Q: The target is a bacterial GIY-YIG domain-containing protein.

Target sequence: MVYFVYIIQSDKDGSYYIGYTSDLEERVERHNQGRSAFTRSKAPWKLIYQEFFSSKSEAMRRENERKRKKTRAYIDSLVRASRA

Starting minibinder: SPYLESFEASLVRFVAAVGESRRGRAGGEAWEAREYWYPLNNAADIMAFIEGAAPYVSSEEVRRMKRRLRRETKGMTKAEQNQWISDEIAAVQ

Computed backbone of the complex, before any changes:
Amino acid sequence: MVYFVYIIQSDKDGSYYIGYTSDLEERVERHNQGRSAFTRSKAPWKLIYQEFFSSKSEAMRRENERKRKKTRAYIDSLVRASRA
Amino acid sequence: SPYLESFEASLVRFVAAVGESRRGRAGGEAWEAREYWYPLNNAADIMAFIEGAAPYVSSEEVRRMKRRLRRETKGMTKAEQNQWISDEIAAVQ
Repeated sequence: MVYFVYIIQSDKDGSYYIGYTSDLEERVERHNQGRSAFTRSKAPWKLIYQEFFSSKSEAMRRENERKRKKTRAYIDSLVRASRA
Repeated sequence: SPYLESFEASLVRFVAAVGESRRGRAGGEAWEAREYWYPLNNAADIMAFIEGAAPYVSSEEVRRMKRRLRRETKGMTKAEQNQWISDEIAAVQ
């Protein structure tokens, strides 16, 4: 099973919405075509974030993200120490 | 910070869990036809989404997300909350 979590931003007023869908391109296009009552008044929308999910891909993605966060935090601590 | 992951990452994971639960219950066509998106513009809208997710995720997950949002916004004015939310969302880019 595969789906996306996505964030869109209104070009009209900068509002943000988060959603999920199995077909990201179709769903964003639907928002921009005014086919959804909730997003029609603030079109056009731009996609600013997407993340793909499946049981297997999600597990691997979270493990890789966890590793990246540890590396990022370590690097940030070195930068802070070098300014002291 | 007492949190290992950012609020926006936690929120994305929570939305993913809600979506997975709704997909399993609704069947493909009903799931595909539904509007599954939520405003992120202020803490009240986010809190309403978290509370409305109760049928789809565990009560512990709902309580955890509510607690997290309250702690992140504690002591903030509405304007400060809105700015913090915008900053968190911008960080995902």

A: All structures and binding outcomes here are predictions, not measurements.

Q: What does E to K at binder position 20 do?

A: The glutamate, in the first helix, grazes target Y3 and S55. The mutant ranks far worse, with no reliable pose. Charge reversal may be responsible, though those light contacts do not explain it.

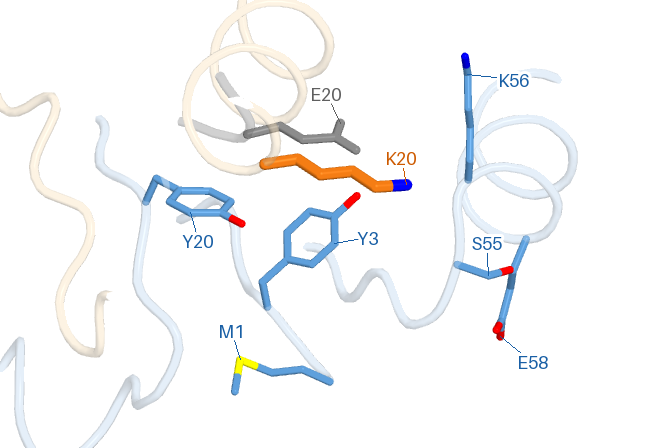
E to K at position 20, with the old side chain gray, the new orange, and target residues, including Y3, S55 and K56, blue. Here and below, any dashes link polar atoms that lie close in one sampled model; the text counts only contacts that most of the models share.

Q: And N to W at position 41?

A: This loop asparagine rests against target S15 and hydrogen-bonds to the backbone of target Y16. The modelled interface deteriorates sharply. No dependable pose emerges, perhaps because a bulky indole cannot replace the small amide.

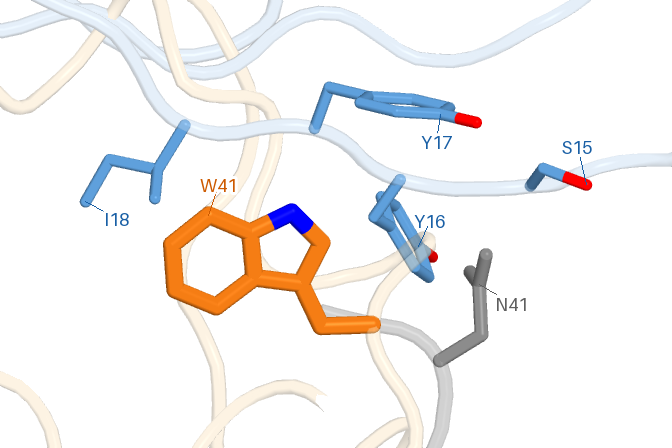
N to W at position 41, overlaid on the earlier pose near target S15 and Y16.

Q: What about P to I at position 39?

A: The proline, in the binder's strand, lies against target Y17. Isoleucine ranks far worse and leaves the placement uncertain. Proline's ring may hold the strand in a shape suited to pairing.

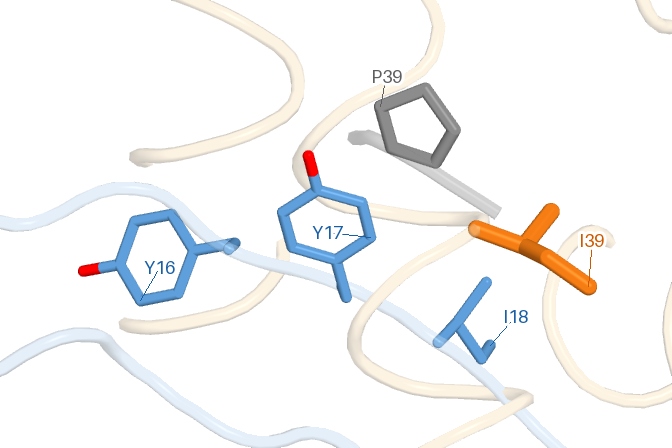
P to I at position 39, overlaid on the earlier pose near target Y17.

Q: Suppose E to D at position 32 accompanies S to Y at position 86?

A: The glutamate hydrogen-bonds to target S22 and, through its backbone, R27; the serine brushes target Y16. The pair ranks far worse. There is no trustworthy pose, and this mutant alone cannot separate the changes.

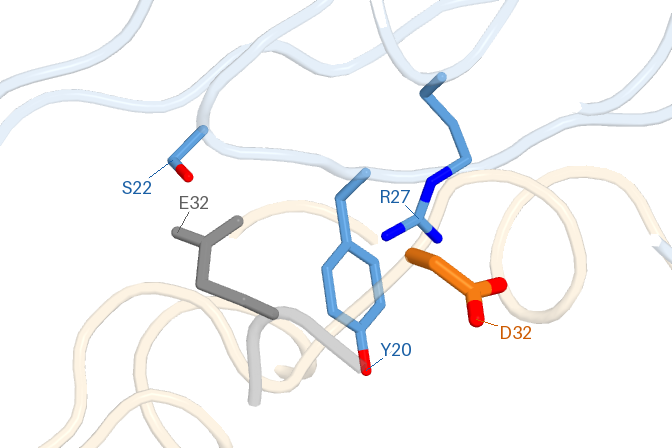
E to D at position 32, overlaid on the earlier pose near target Y20, S22 and R27.

Q: How does N to D at position 41 fare?

A: The asparagine contacts target S15 and the Y16 backbone. The modelled interface deteriorates, and the pose is unreliable. Aspartate is similar in size but charged and unable to donate a side-chain hydrogen bond, suggesting that the amide itself matters.

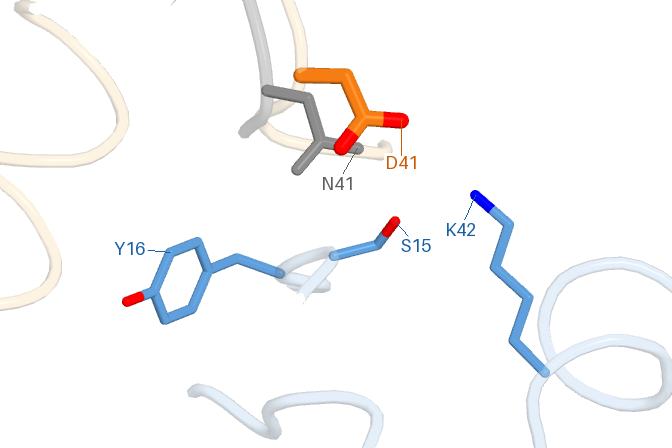
N to D at position 41, near target S15, Y16 and K42.

Q: And E to D at position 32 alone?

A: The glutamate bonds to target S22 and R27. This mutant ranks far worse, without a convincing pose, so the loss needs no change at position 86. With charge preserved, shorter reach is a plausible cause.

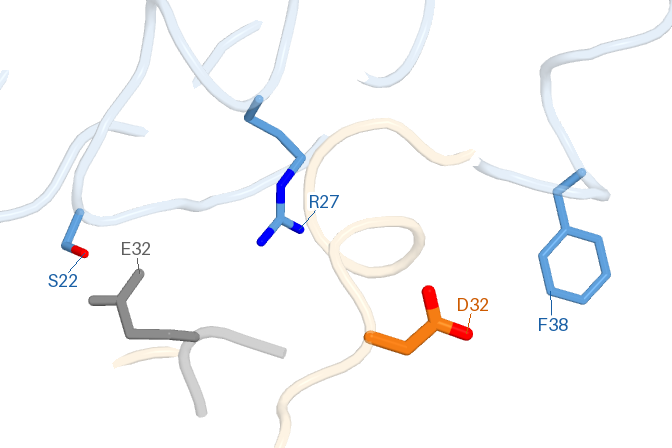
E to D at position 32, overlaid on the earlier pose near target S22, R27 and F38.

Q: What follows from E to D at position 35?

A: This loop glutamate lightly touches target R27 and S36. Aspartate ranks worse, so the starting design remains the current lead. The placement becomes uncertain; a shorter acid may reach the arginine less easily.

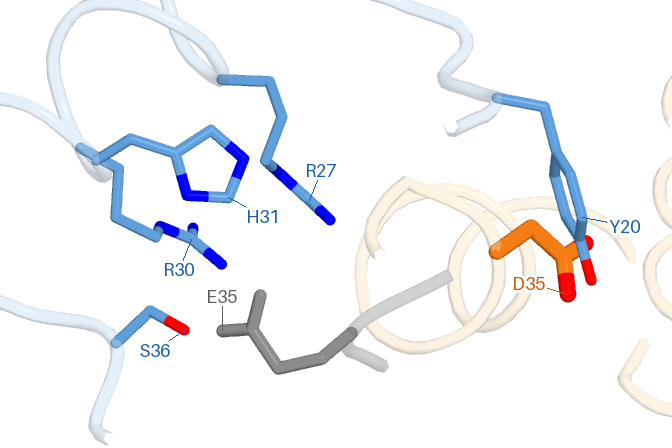
E to D at position 35, near target R27, R30 and S36.

Q: What about Y to F at position 36?

A: The tyrosine pairs backbone to backbone with target Y20 and packs against it. The modelled interface improves, making this the current lead. Phenylalanine keeps both contacts while the pose shifts: binder E20 gains contacts with target Y20, S55 and K56, binder W31 leaves target Y20 and T21, and binder E32 loses its bond to target S22. Removing the hydroxyl may let the binder settle differently.

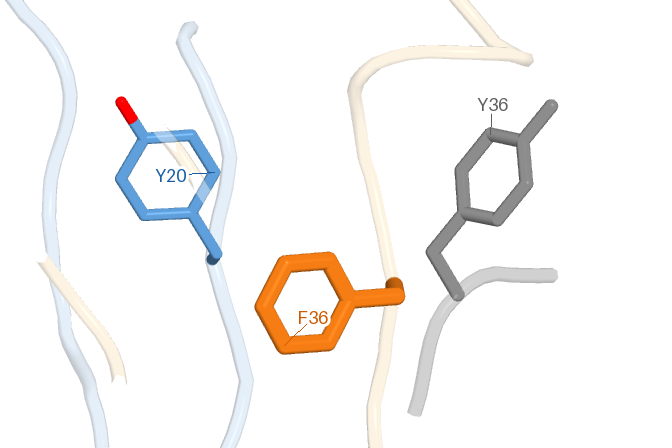
Y to F at position 36, beside target Y20.

Q: And W to E at position 37?

A: In the current lead, this strand tryptophan lies against target Y17, R27, H31 and S36. The mutant ranks better and is carried forward. Glutamate still packs against target Y17 and H31, adding a salt bridge to R27 and a hydrogen bond to S36. Binder E35 also gains a salt bridge to target R30. An acid probably suits this basic patch better than a large ring.

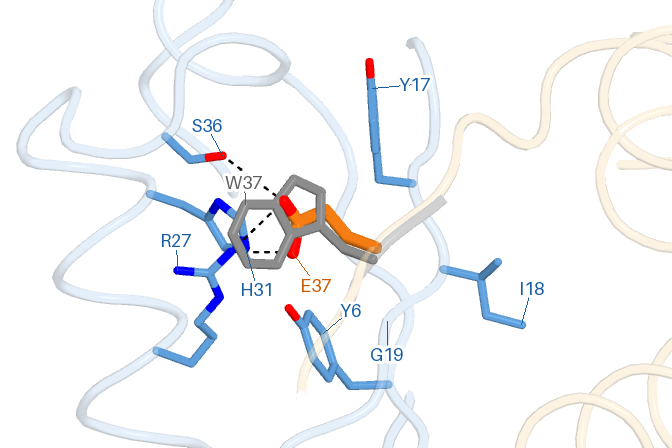
W to E at position 37, among target Y17, R27, H31 and S36.

Q: What happens with G to K at position 19?

A: This first-helix glycine only skims target Y20. The modelled interface deteriorates greatly. Lysine presses against target Y3 and Y20, the pose shifts, and binder R23 loses its packing against target Y3. Despite new bonds elsewhere, the long side chain may push the helix out of place.

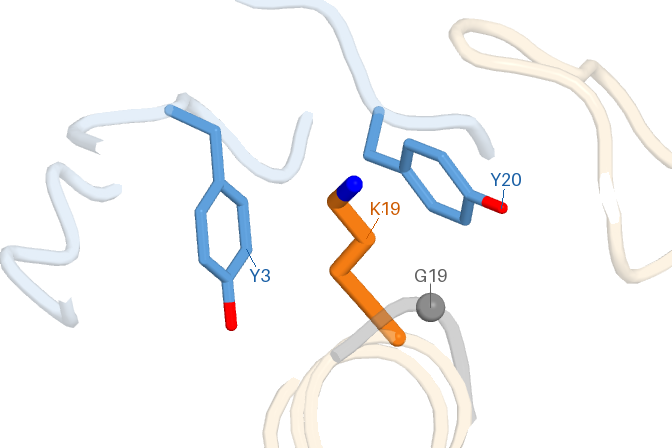
G to K at position 19, near target Y3 and Y20, with the old binder overlaid on the new pose.

Q: And F to S at position 36?

A: The phenylalanine pairs with and packs against target Y20. Serine ranks far worse. Both contacts persist, but the pose moves and binder E35 loses its salt bridge to target R27. An aromatic ring probably helps seat the strand in a way backbone pairing alone cannot.

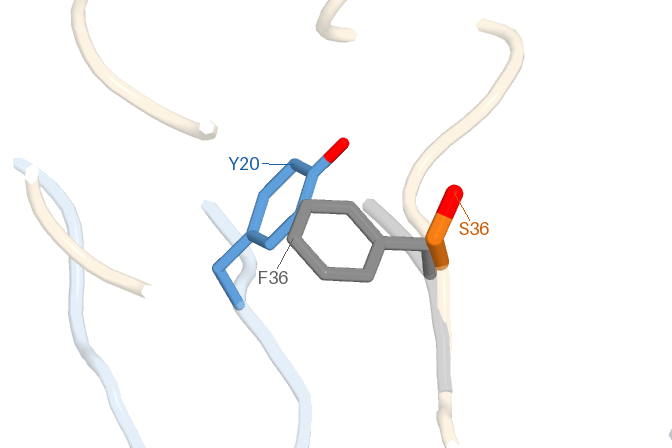
F to S at position 36, beside target Y20, with the old binder overlaid on the new pose.

Q: How about G to A at position 19 with E to D at position 35?

A: The glycine grazes target Y20, while the glutamate now bonds to target T21 and forms salt bridges with R27 and R30. Together the changes rank far worse. In a shifted pose, alanine meets target Y20, and aspartate keeps target T21 and R27 but loses R30. Crowding and shorter reach could both contribute.

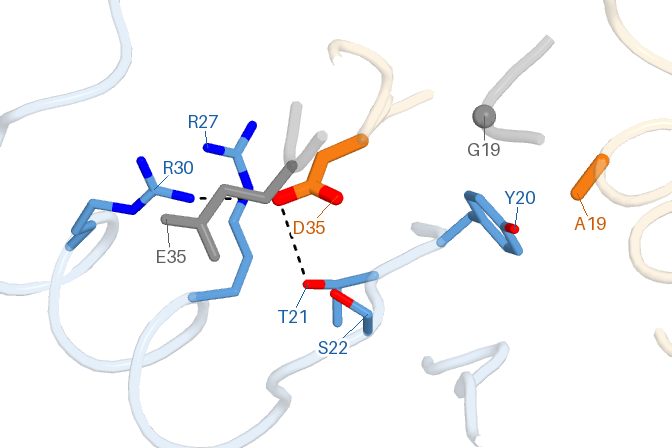
G to A at position 19 and E to D at position 35, near target Y20, T21, R27 and R30.

Q: What of F to Y at position 36 with Y to I at position 38?

A: These residues pair with the backbones of target Y20 and I18, respectively. The ranking is about level, and the current lead stays. Both pairings survive, and isoleucine adds packing against target I18. That might offset the returning hydroxyl, though neither change is isolated here.

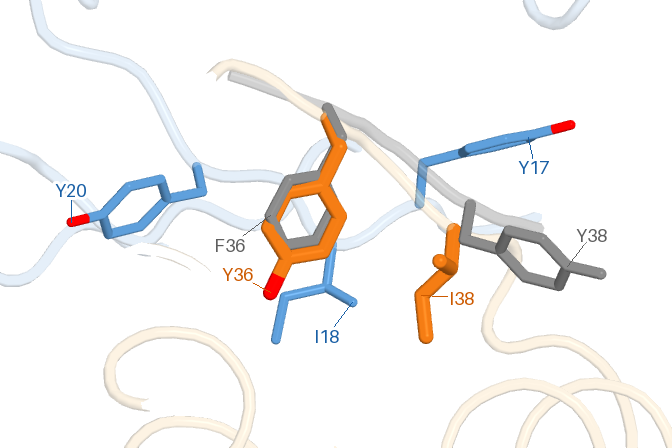
F to Y at position 36 and Y to I at position 38, near target I18 and Y20.

Q: And L to W at position 4 with E to W at position 8?

A: The leucine has no lasting target contact, and the glutamate brushes target I7. The modelled interface is essentially unchanged, so neither change is kept. Neither tryptophan engages the target steadily, which likely explains why their size adds nothing.

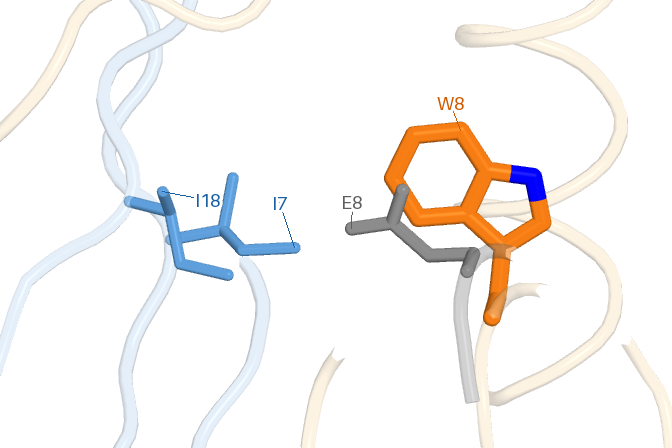
E to W at position 8, with target I7 and I18.

Q: What does R to M at position 23 do?

A: This first-helix arginine leans on target Y3 and hydrogen-bonds to target Y20. Methionine ranks about the same and is not adopted. It keeps the packing without the bond, suggesting that the bond is dispensable.

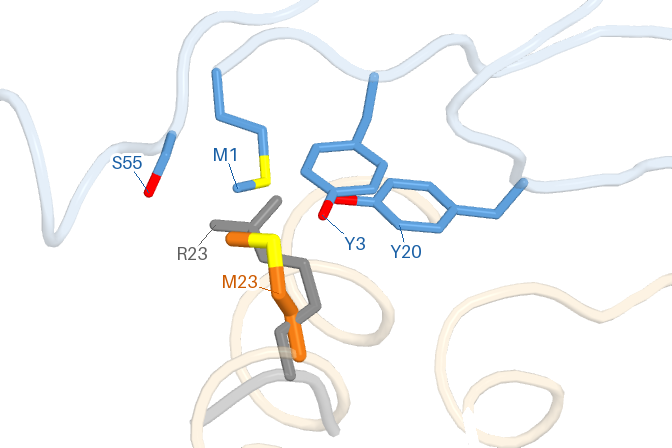
R to M at position 23, near target Y3 and Y20.

Q: How about E to L at position 8 with N to R at position 82?

A: The glutamate skims target I7; the asparagine, in the fifth helix, makes no consistent contact. The modelled interface improves, and both changes enter the current lead. Leucine packs against target I7, while arginine hydrogen-bonds to the backbone of target D13 and G14. A nonpolar partner for isoleucine and a long donor reaching a loop both make sense, but their shares are unknown.

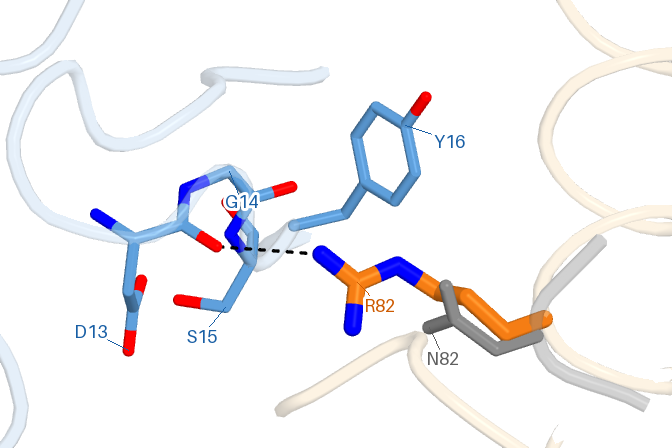
N to R at position 82, near target D13 and G14.

Q: And Y to I at position 38 with L to I at position 40?

A: The tyrosine pairs with target I18; the leucine pairs with target Y16 and packs against I7, Y16 and I18. The ranking hardly moves, leaving the current lead in place. Both backbone pairings hold. Binder I38 adds packing against target I18, and binder I40 trades target I7 for Y17, so these positions seem to tolerate some hydrophobic reshaping.

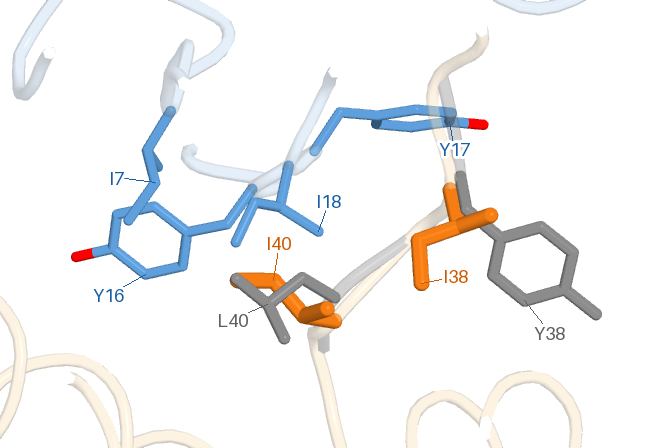
Y to I at position 38 and L to I at position 40, near target I7, Y16, Y17 and I18.

Q: What about R to W at position 23 with R to V at position 34?

A: Binder R23 contacts target Y3 and Y20, while binder R34 grazes target Y3 and Y20 through S22. The mutant ranks worse. Tryptophan lies against target M1 instead, valine only brushes target Y20, and binder R82 loses its bond to target D13. Lost packing against target Y3 may matter, but either change could be responsible.

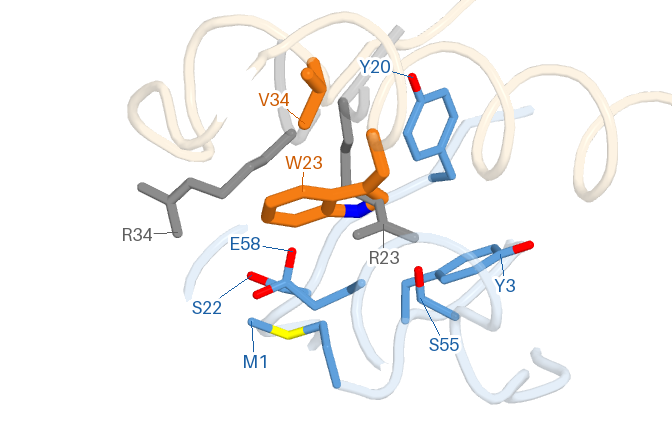
R to W at position 23 and R to V at position 34, near target M1, Y3 and Y20.

Q: And W to A at position 31?

A: In the current lead, this second-helix tryptophan has no stable target contact. The modelled interface holds steady, and the change is not kept. Alanine makes no lasting contact either, so the ring appears unnecessary in this pose.

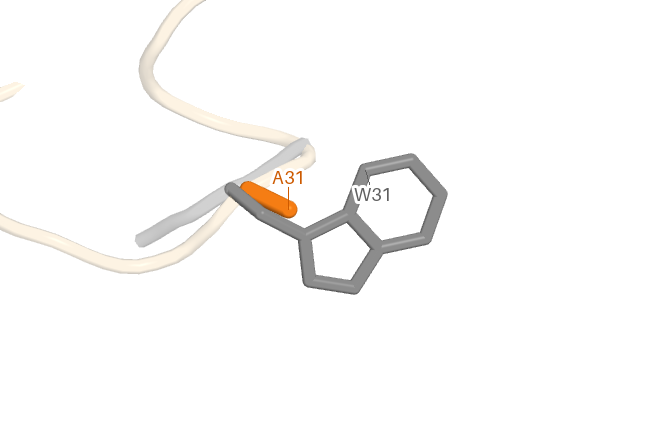
W to A at position 31, with no target residue close enough to show.

Q: Which design ranks best overall?

A: It combines E to L at position 8, Y to F at position 36, W to E at position 37 and N to R at position 82. It ranks far better than the start, with a confidently predicted interface.

Its sequence: SPYLESFLASLVRFVAAVGESRRGRAGGEAWEAREFEYPLNNAADIMAFIEGAAPYVSSEEVRRMKRRLRRETKGMTKAEQRQWISDEIAAVQ

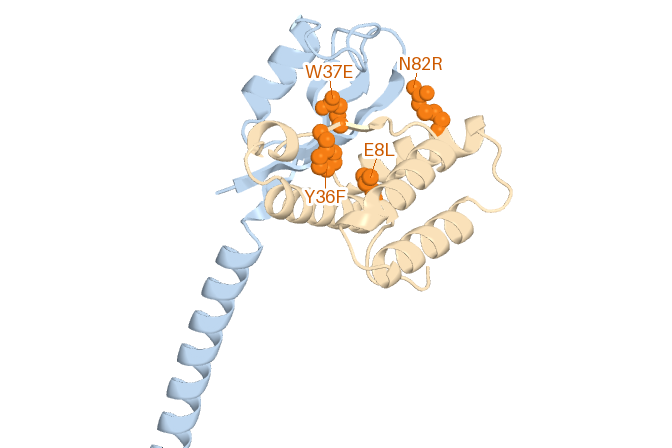
The whole final complex, with the target pale blue, the binder pale orange and side chains differing from the start as orange spheres.

Q: What does this target want from a binder?

A: The predictions favor backbone pairing of binder positions 36, 38 and 40 with target Y20, I18 and Y16. Along that binder stretch, they favor an aromatic at 36, preferably phenylalanine, proline at 39, hydrophobic residues at 38 and 40, and asparagine at 41. Glutamates at binder positions 35 and 37 suit the basic patch of target R27 and R30.

Nonpolar binder residues at 8, 11, 12, 15, 16, 85, 89 and 92 cover the target surface around V5, I7, Y16, I18, Y49 and F53. Leucine at 8 is favored jointly with an arginine at 82 that reaches the target's loop backbone.

The predictions argue against lysine at binder positions 19 or 20, serine at 36, isoleucine at 39, tryptophan or aspartate at 41, and shortening the glutamate at 35 or, at least in the starting pose, at 32.